# Fitting a nanobody to a surface of acids and hydrophobic side chains

A surface that mixes carboxylates with hydrocarbon makes two demands on a binder. Its nonpolar side chains need a close-fitting cover, while its acids need water or a polar partner. The chosen face of this MoaD/ThiS family protein, from a Chloroflexota bacterium, interleaves the two, largely along loops.

Target sequence: MVKLILREKEYEVKPGMTLLSALQKISVIPESVIATRDGEMILDDEILKDGDVVKLIAVISGGDSFTTKDTKGH

Starting nanobody (VHH), 116 residues: QVQLVESGGGLVQPGGRLRLSCAASGFTSDTIIVQWYRQSPGTERELVAAIKVSIAYTDYGDSVKGRFTISRDNAKTTVYLEMNSLKPEDTATYYCSAKYRGNKYWGRGTQVTVSS

Computed backbone of the complex, before any changes:
């Protein structure tokens, strides 16, 4: 299994999928996070291997505020 | 095809400053992570700084945080490492690396020497 950690939440997904597919599976907007594995940033096309621990850091990108769109007026 | 070329290394006194450049070619998108690593003889390679080029998100090793700044040019073809308050401990070969489309690429390295 692959573990994804966002803040205090932990998620598990099957190995062999891309980071993009894993983020979609757990309903995380890819542009809303930076992903790290073993202390290094990884891209959405990274294949996740069995035993991987991916730490997700929430961010606000320059063109992306979708995680806050329910709060009109920001 | 894909090519990374480092420049800007040299000899500098303690407290000095250098700016390293990593010129990237052969990339067809800005979906890349560029990293600076360094290695001294007899030591393991150390991650110094990283940037996700598309959004300019940066991260730094603890030993250089506050002294080094990684950045990119507007065309997103060159990544810089601004090194301030240099110490003898910063002496190393500095390598530019990139993650792009499932592969990791390396430059040849540039020498930085901090000595009196």

All structures here are models, and the effects on binding are computed estimates that no experiment has tested. Numbering runs sequentially along each chain rather than following an antibody scheme. Target residues are always labelled as such, and all others belong to the nanobody.

At the start, T31 and I33 of CDR1 lie against target L43, with I33 also reaching target M41 and I42. Y57 of CDR2 covers target I34, M41 and V59. Framework Y37 hydrogen-bonds to target E40, which also forms salt bridges with K99 and K104 of CDR3. Each mutant is made from, and compared with, the current lead, initially this design.

## 1. I33M

I33 in CDR1 rests against target M41, I42 and L43. The methionine mutant is strongly disfavored by the calculation and has no reliable docked arrangement. A compact, β-branched side chain probably fits this stretch better than a longer, flexible one.

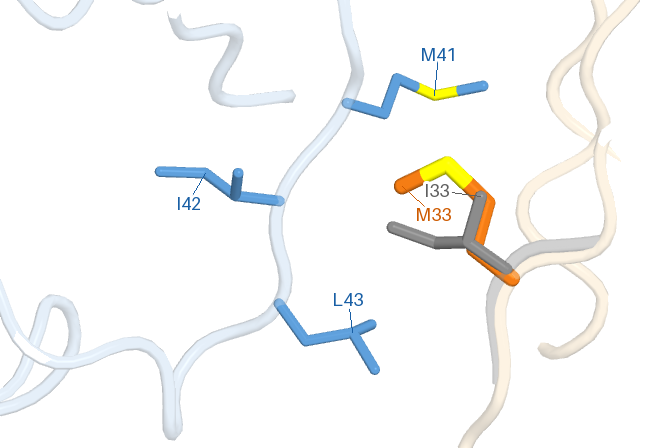
I33M overlaid on the earlier pose near target M41, I42 and L43, with the old side chain gray, the new one orange and target residues blue. Here and below, any dashes link polar atoms that lie close in one sampled model; the description keeps to bonds found in a majority of the models.

## 2. A50R

A50 in CDR2 only grazes target M41. The calculation disfavors arginine here, and the nanobody cannot be placed with confidence. There may be too little room for a long, charged side chain.

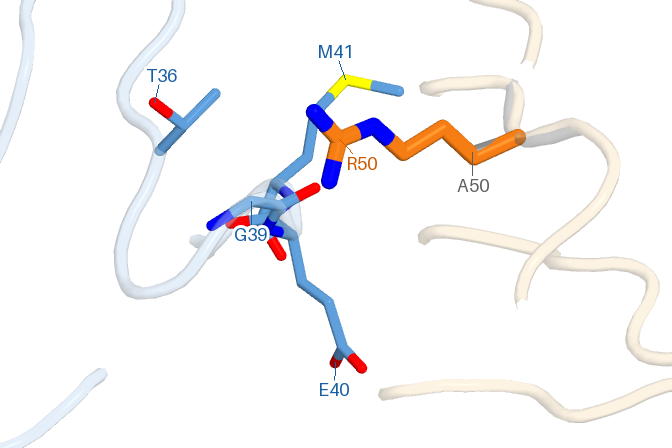
A50R overlaid on the earlier pose, with target T36, G39, E40 and M41.

## 3. A50M

The same alanine, at the edge of target M41, now becomes methionine. This mutant is strongly disfavored, and its docking is also uncertain. Since charged and nonpolar replacements both lose ground, size is the likelier obstacle.

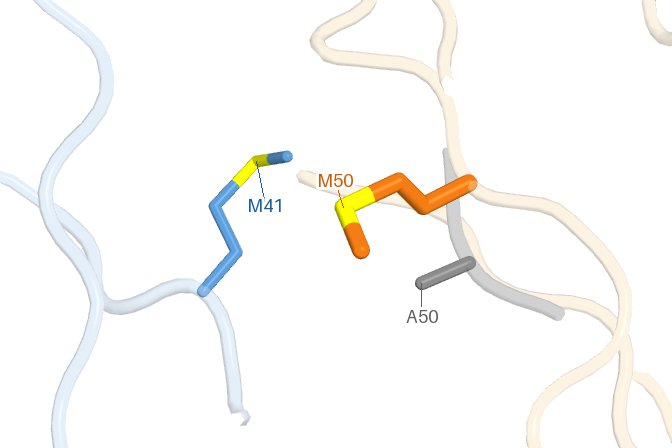
A50M beside target M41.

## 4. V34M

V34 in CDR1 makes no persistent contact with the target. The calculation is essentially indifferent to methionine, which makes none either. Although it neighbors I33, this side chain probably faces the nanobody's core.

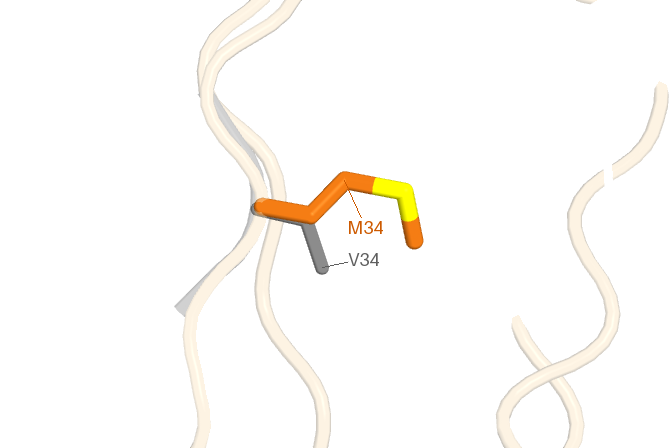
V34M, with no target residue close enough to be drawn.

## 5. Q35N/Y57R

Q35 in CDR1 brushes target E40, while Y57 covers target I34, M41 and V59. Together the substitutions are strongly disfavored, and no dependable pose emerges. Putting a charge in place of a ring on a hydrophobic patch is a plausible cause, but this mutant cannot separate it from the shortening of Q35.

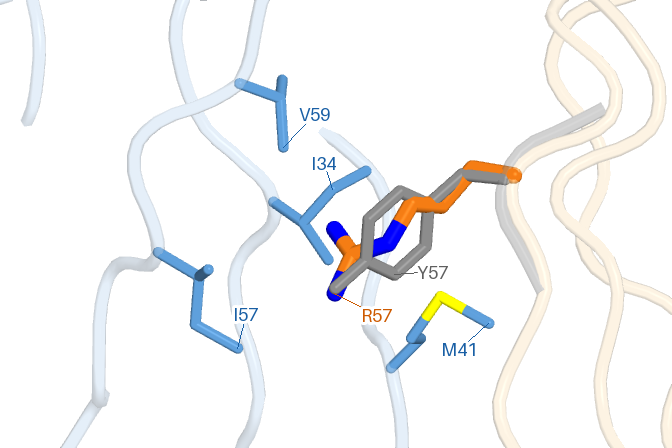
Y57R from the double mutant, overlaid on the earlier pose with target I34, M41, I57 and V59.

## 6. G102R

G102 in CDR3 hydrogen-bonds to target D45 through its own backbone. Arginine is favored by the calculation, and this mutant becomes the current lead. R102 hydrogen-bonds to the backbone of target D45 and lies along target D45 and I47. The gain probably comes from covering surface that glycine cannot reach. Positive charge may also suit this acidic loop, although no salt bridge appears.

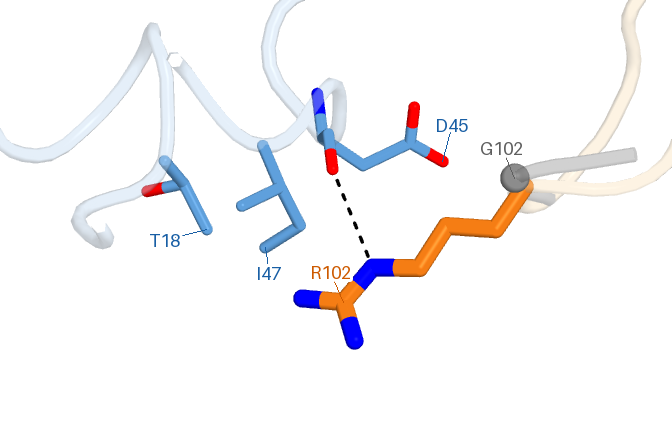
G102R with target T18, D45 and I47.

## 7. Y100H

Y100 in CDR3 has no lasting contact with the target. Histidine is disfavored, though it too stays clear of the interface. The contacts do not explain this result, and one possibility is that tyrosine helps shape the loop.

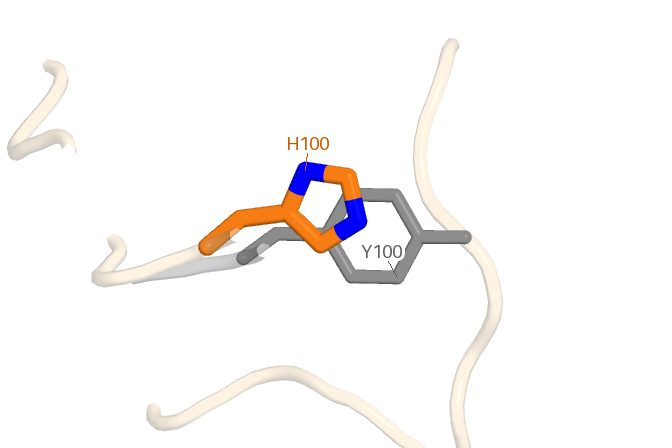
Y100H, with no target residue within drawing range.

## 8. Y57R

In the current lead, Y57 lies over target I34 and M41. Arginine, now introduced alone, is strongly disfavored by the calculation and leaves the binding mode unresolved. This substitution is therefore damaging without Q35N, probably because a flexible, charged side chain covers nonpolar surface less well than a ring does.

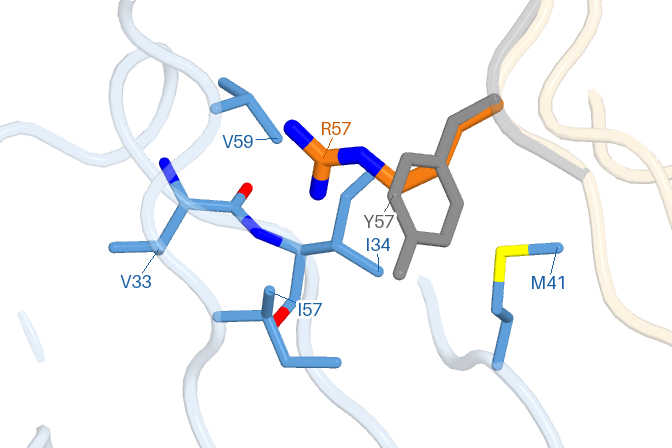
Y57R overlaid on the earlier pose, with target V33, I34, M41, I57 and V59.

## 9. K99Y

K99 in CDR3 forms a salt bridge with target E40 and a hydrogen bond to the backbone of target M41. The calculation strongly disfavors tyrosine and finds no trustworthy placement. Lysine's ammonium group can serve a carboxylate and a backbone carbonyl at once, a role that a neutral, bulky ring is unlikely to fill.

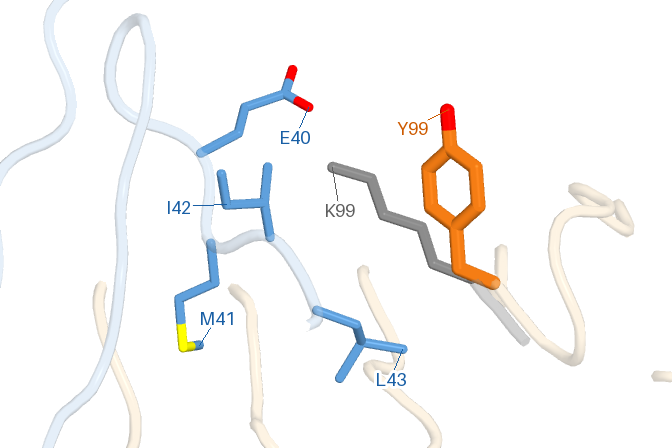
K99Y overlaid on the earlier pose, with target E40, M41, I42 and L43.

## 10. Y57V/K99I

Y57 covers target I34 and M41, and K99 engages target E40 and the M41 backbone. The double mutant is strongly disfavored, with no convincing docked model. Valine is hydrophobic but has less reach than tyrosine, and isoleucine cannot form lysine's polar bonds. Either loss, or both, could be responsible.

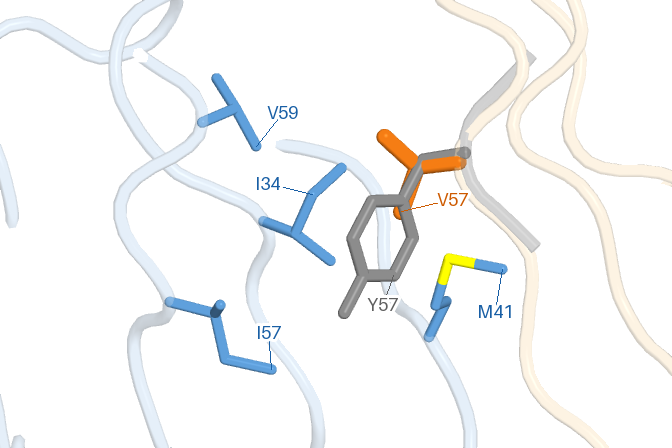
Y57V from the double mutant, overlaid on the earlier pose with target I34, M41, I57 and V59.

## 11. R102H

R102 bonds to the backbone of target D45 and rests against target D45 and I47. Histidine is disfavored by the calculation. It keeps the same interactions, so contacts alone do not account for the difference. Arginine's length or its dependable positive charge may matter here.

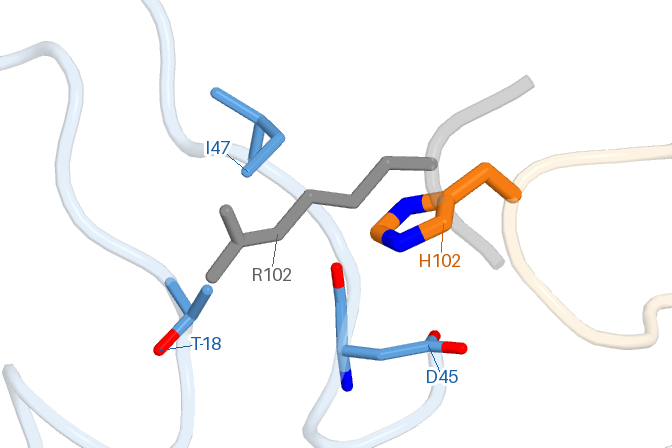
R102H with target T18, D45 and I47.

## 12. I55D

I55 in CDR2 makes only glancing contact with target I34. Aspartate proves strongly disfavored, and the model settles on no clear pose. A carboxylate is probably costly beside hydrophobic residues on a face that is already acidic.

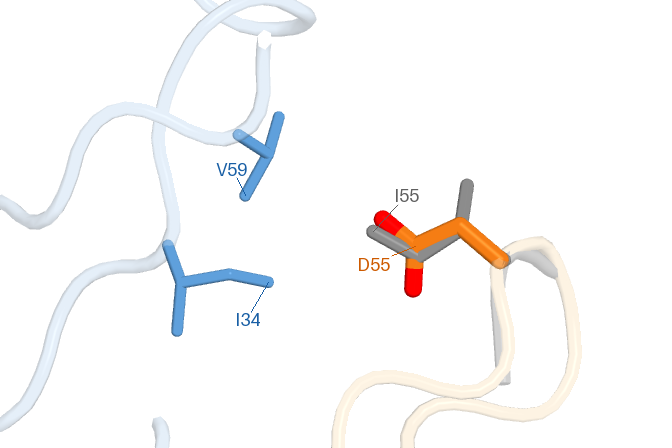
I55D overlaid on the earlier pose, with target I34 and V59.

## 13. K52F

K52 in CDR2 skims target I34, M41 and L43. The calculation strongly disfavors phenylalanine, and the docking becomes unreliable. Nonpolar neighbors do not guarantee room for a ring, and lysine may fit because it can bend and turn its charge toward water.

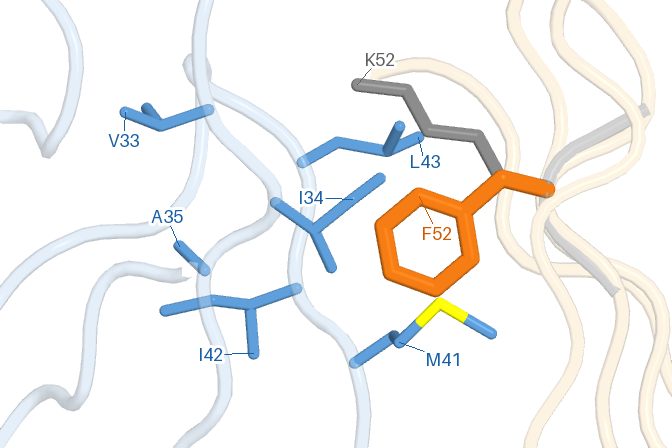
K52F overlaid on the earlier pose, with target residues including I34, M41 and L43.

## 14. T31N

T31 in CDR1 sits against target L43. Asparagine is favored, and the mutant takes over as the current lead, retaining R102. The pose shifts, and N31 keeps the contact with target L43 while adding a hydrogen bond to target D44. Its amide probably reaches an acid that the shorter threonine leaves unengaged.

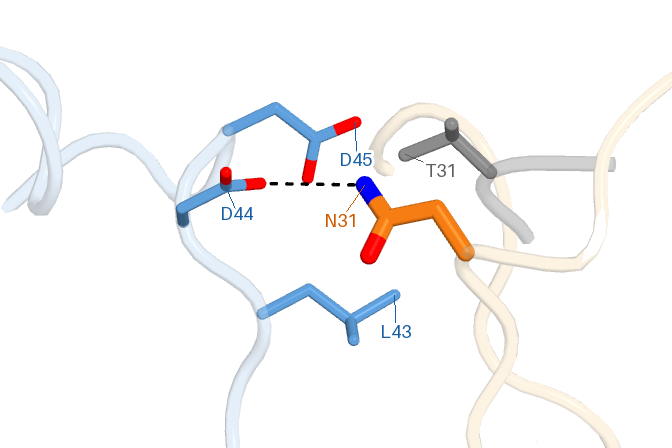
T31N with target L43, D44 and D45.

## 15. I55H

In the current lead, I55 lightly touches target I34, G63 and F66. Histidine is about neutral in the calculation and is not kept. In a shifted pose, it bonds to the backbone of target E31 and leans on target E31 and I34, while K52 settles against target M41. The added contacts bring no net predicted gain, perhaps because burying polar groups offsets them.

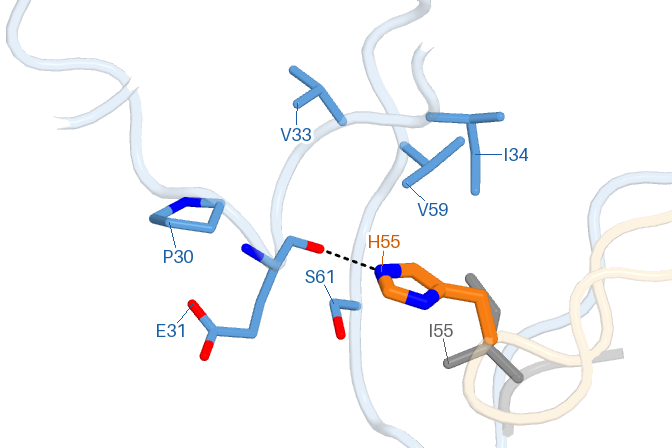
I55H, with the old binder laid onto the new pose, near target residues including E31, I34 and V59.

## 16. R101H

R101 in CDR3 is in marginal contact with target D45. With histidine, the calculation shows no appreciable change, and the current lead stands. The pose moves, but H101 stays just as peripheral. Positive charge seems to contribute little at this position, despite the nearby acid.

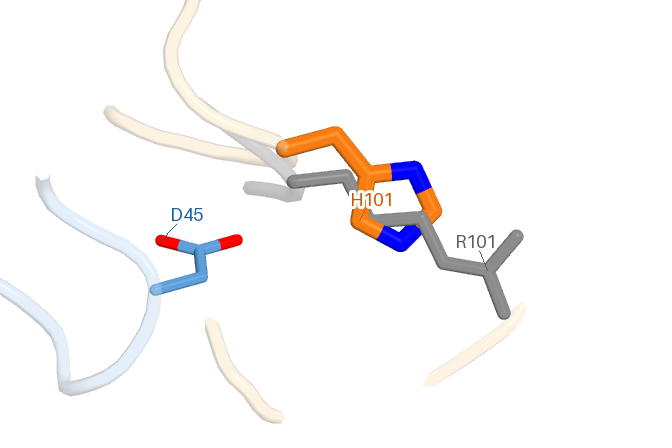
R101H near target D45.

## 17. I51L/I55M

In CDR2, I51 grazes target M41, and I55 brushes target I34, G63 and F66. The pair is favored by the calculation, and both substitutions join N31 and R102 in the current lead. The pose shifts: L51 remains marginal, M55 nestles against target E31 and I34, and K52 gains contact with target M41.

A flexible, nonpolar methionine may cover this edge at little desolvation cost. However, I55H makes similar contacts without benefit, and neither substitution is tested alone, so the credit belongs to the pair.

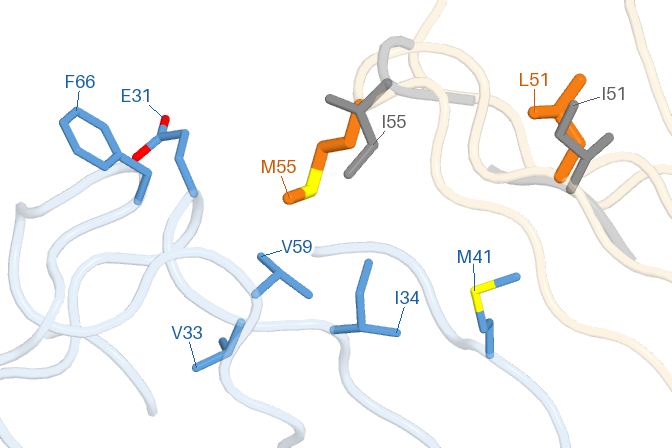
I51L/I55M with target residues including E31, I34, M41 and V59.

## 18. Y57R/R102Q

Y57 spans target I34, M41 and V59, while R102 bonds to the target D45 backbone and lies along target D45 and I47. The calculation disfavors the combination. R57 still reaches target I34 and V59 but loses M41, and Q102 keeps its interactions with target D45 but loses I47. Each gives up a hydrophobic contact, so both may contribute.

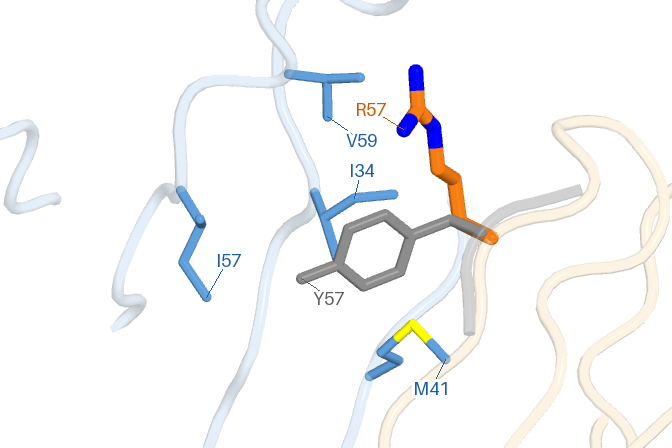
Y57R from the double mutant, with target I34, M41, I57 and V59.

## 19. I33L/R102H

I33 contacts target M41, I42 and L43, and R102 engages target D45 and I47. This mutant is strongly disfavored by the calculation. The pose shifts, L33 loses target I42, and H102 loses target I47. K52 moves from target M41 to L43, and K99 loses its bond to the target M41 backbone. R102H is already disfavored alone in an earlier lead, but the wider disruption suggests that isoleucine's shape also helps hold the interface in register.

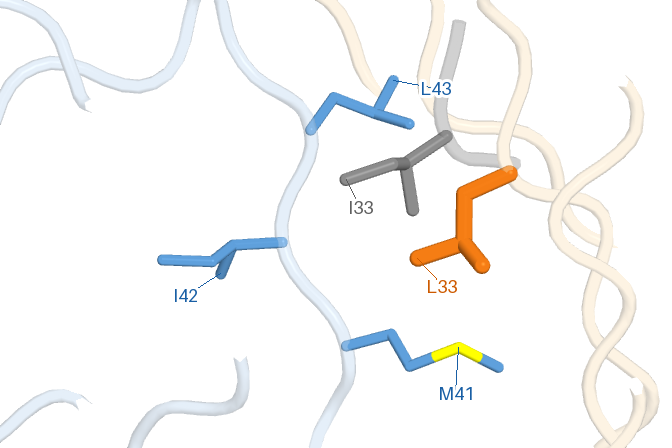
I33L from the double mutant, with target M41, I42 and L43.

## What this target wants from a binder

The best design overall is mutant 17, which carries T31N/I51L/I55M/G102R. It is strongly favored over the starting nanobody by the calculation, and its interface is predicted with confidence.

Final sequence: QVQLVESGGGLVQPGGRLRLSCAASGFTSDNIIVQWYRQSPGTERELVAALKVSMAYTDYGDSVKGRFTISRDNAKTTVYLEMNSLKPEDTATYYCSAKYRRNKYWGRGTQVTVSS

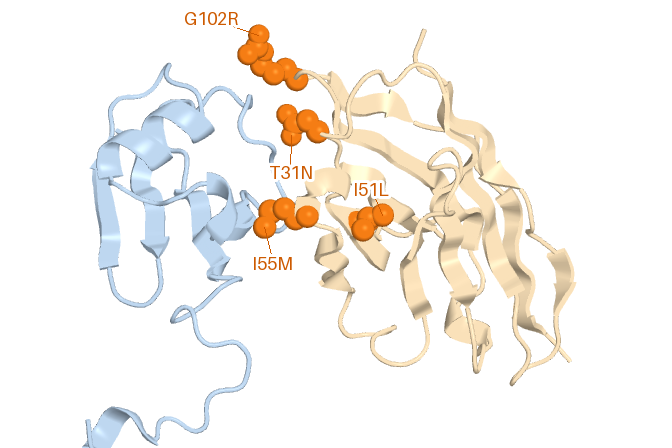
The whole final complex, with the target pale blue, the nanobody pale orange and the side chains that differ from the start as orange spheres.

At the center, the predictions favor closely fitted hydrophobic cover: β-branched I33 on target M41, I42 and L43, and aromatic Y57 across target I34, M41 and V59. Nearby, they favor a small A50 and a flexible K52. Target E40 is met by K99, K104 and Y37. Of these only K99 is varied, and the results point to a cation that can also bond to the target M41 backbone.

The predicted gains come at the rim. They favor an amide at 31 to reach target D44, a long arginine at 102 along target D45 and I47, and the L51/M55 pair, with methionine against target E31 and I34.

The predictions argue against bulk at 50, a phenyl ring at 52, negative charge at 55, arginine at 57 and removal of the charge at 99. They also caution against reshaping I33, shortening R102 or exchanging Y100 for histidine, even though that tyrosine makes no steady contact with the target.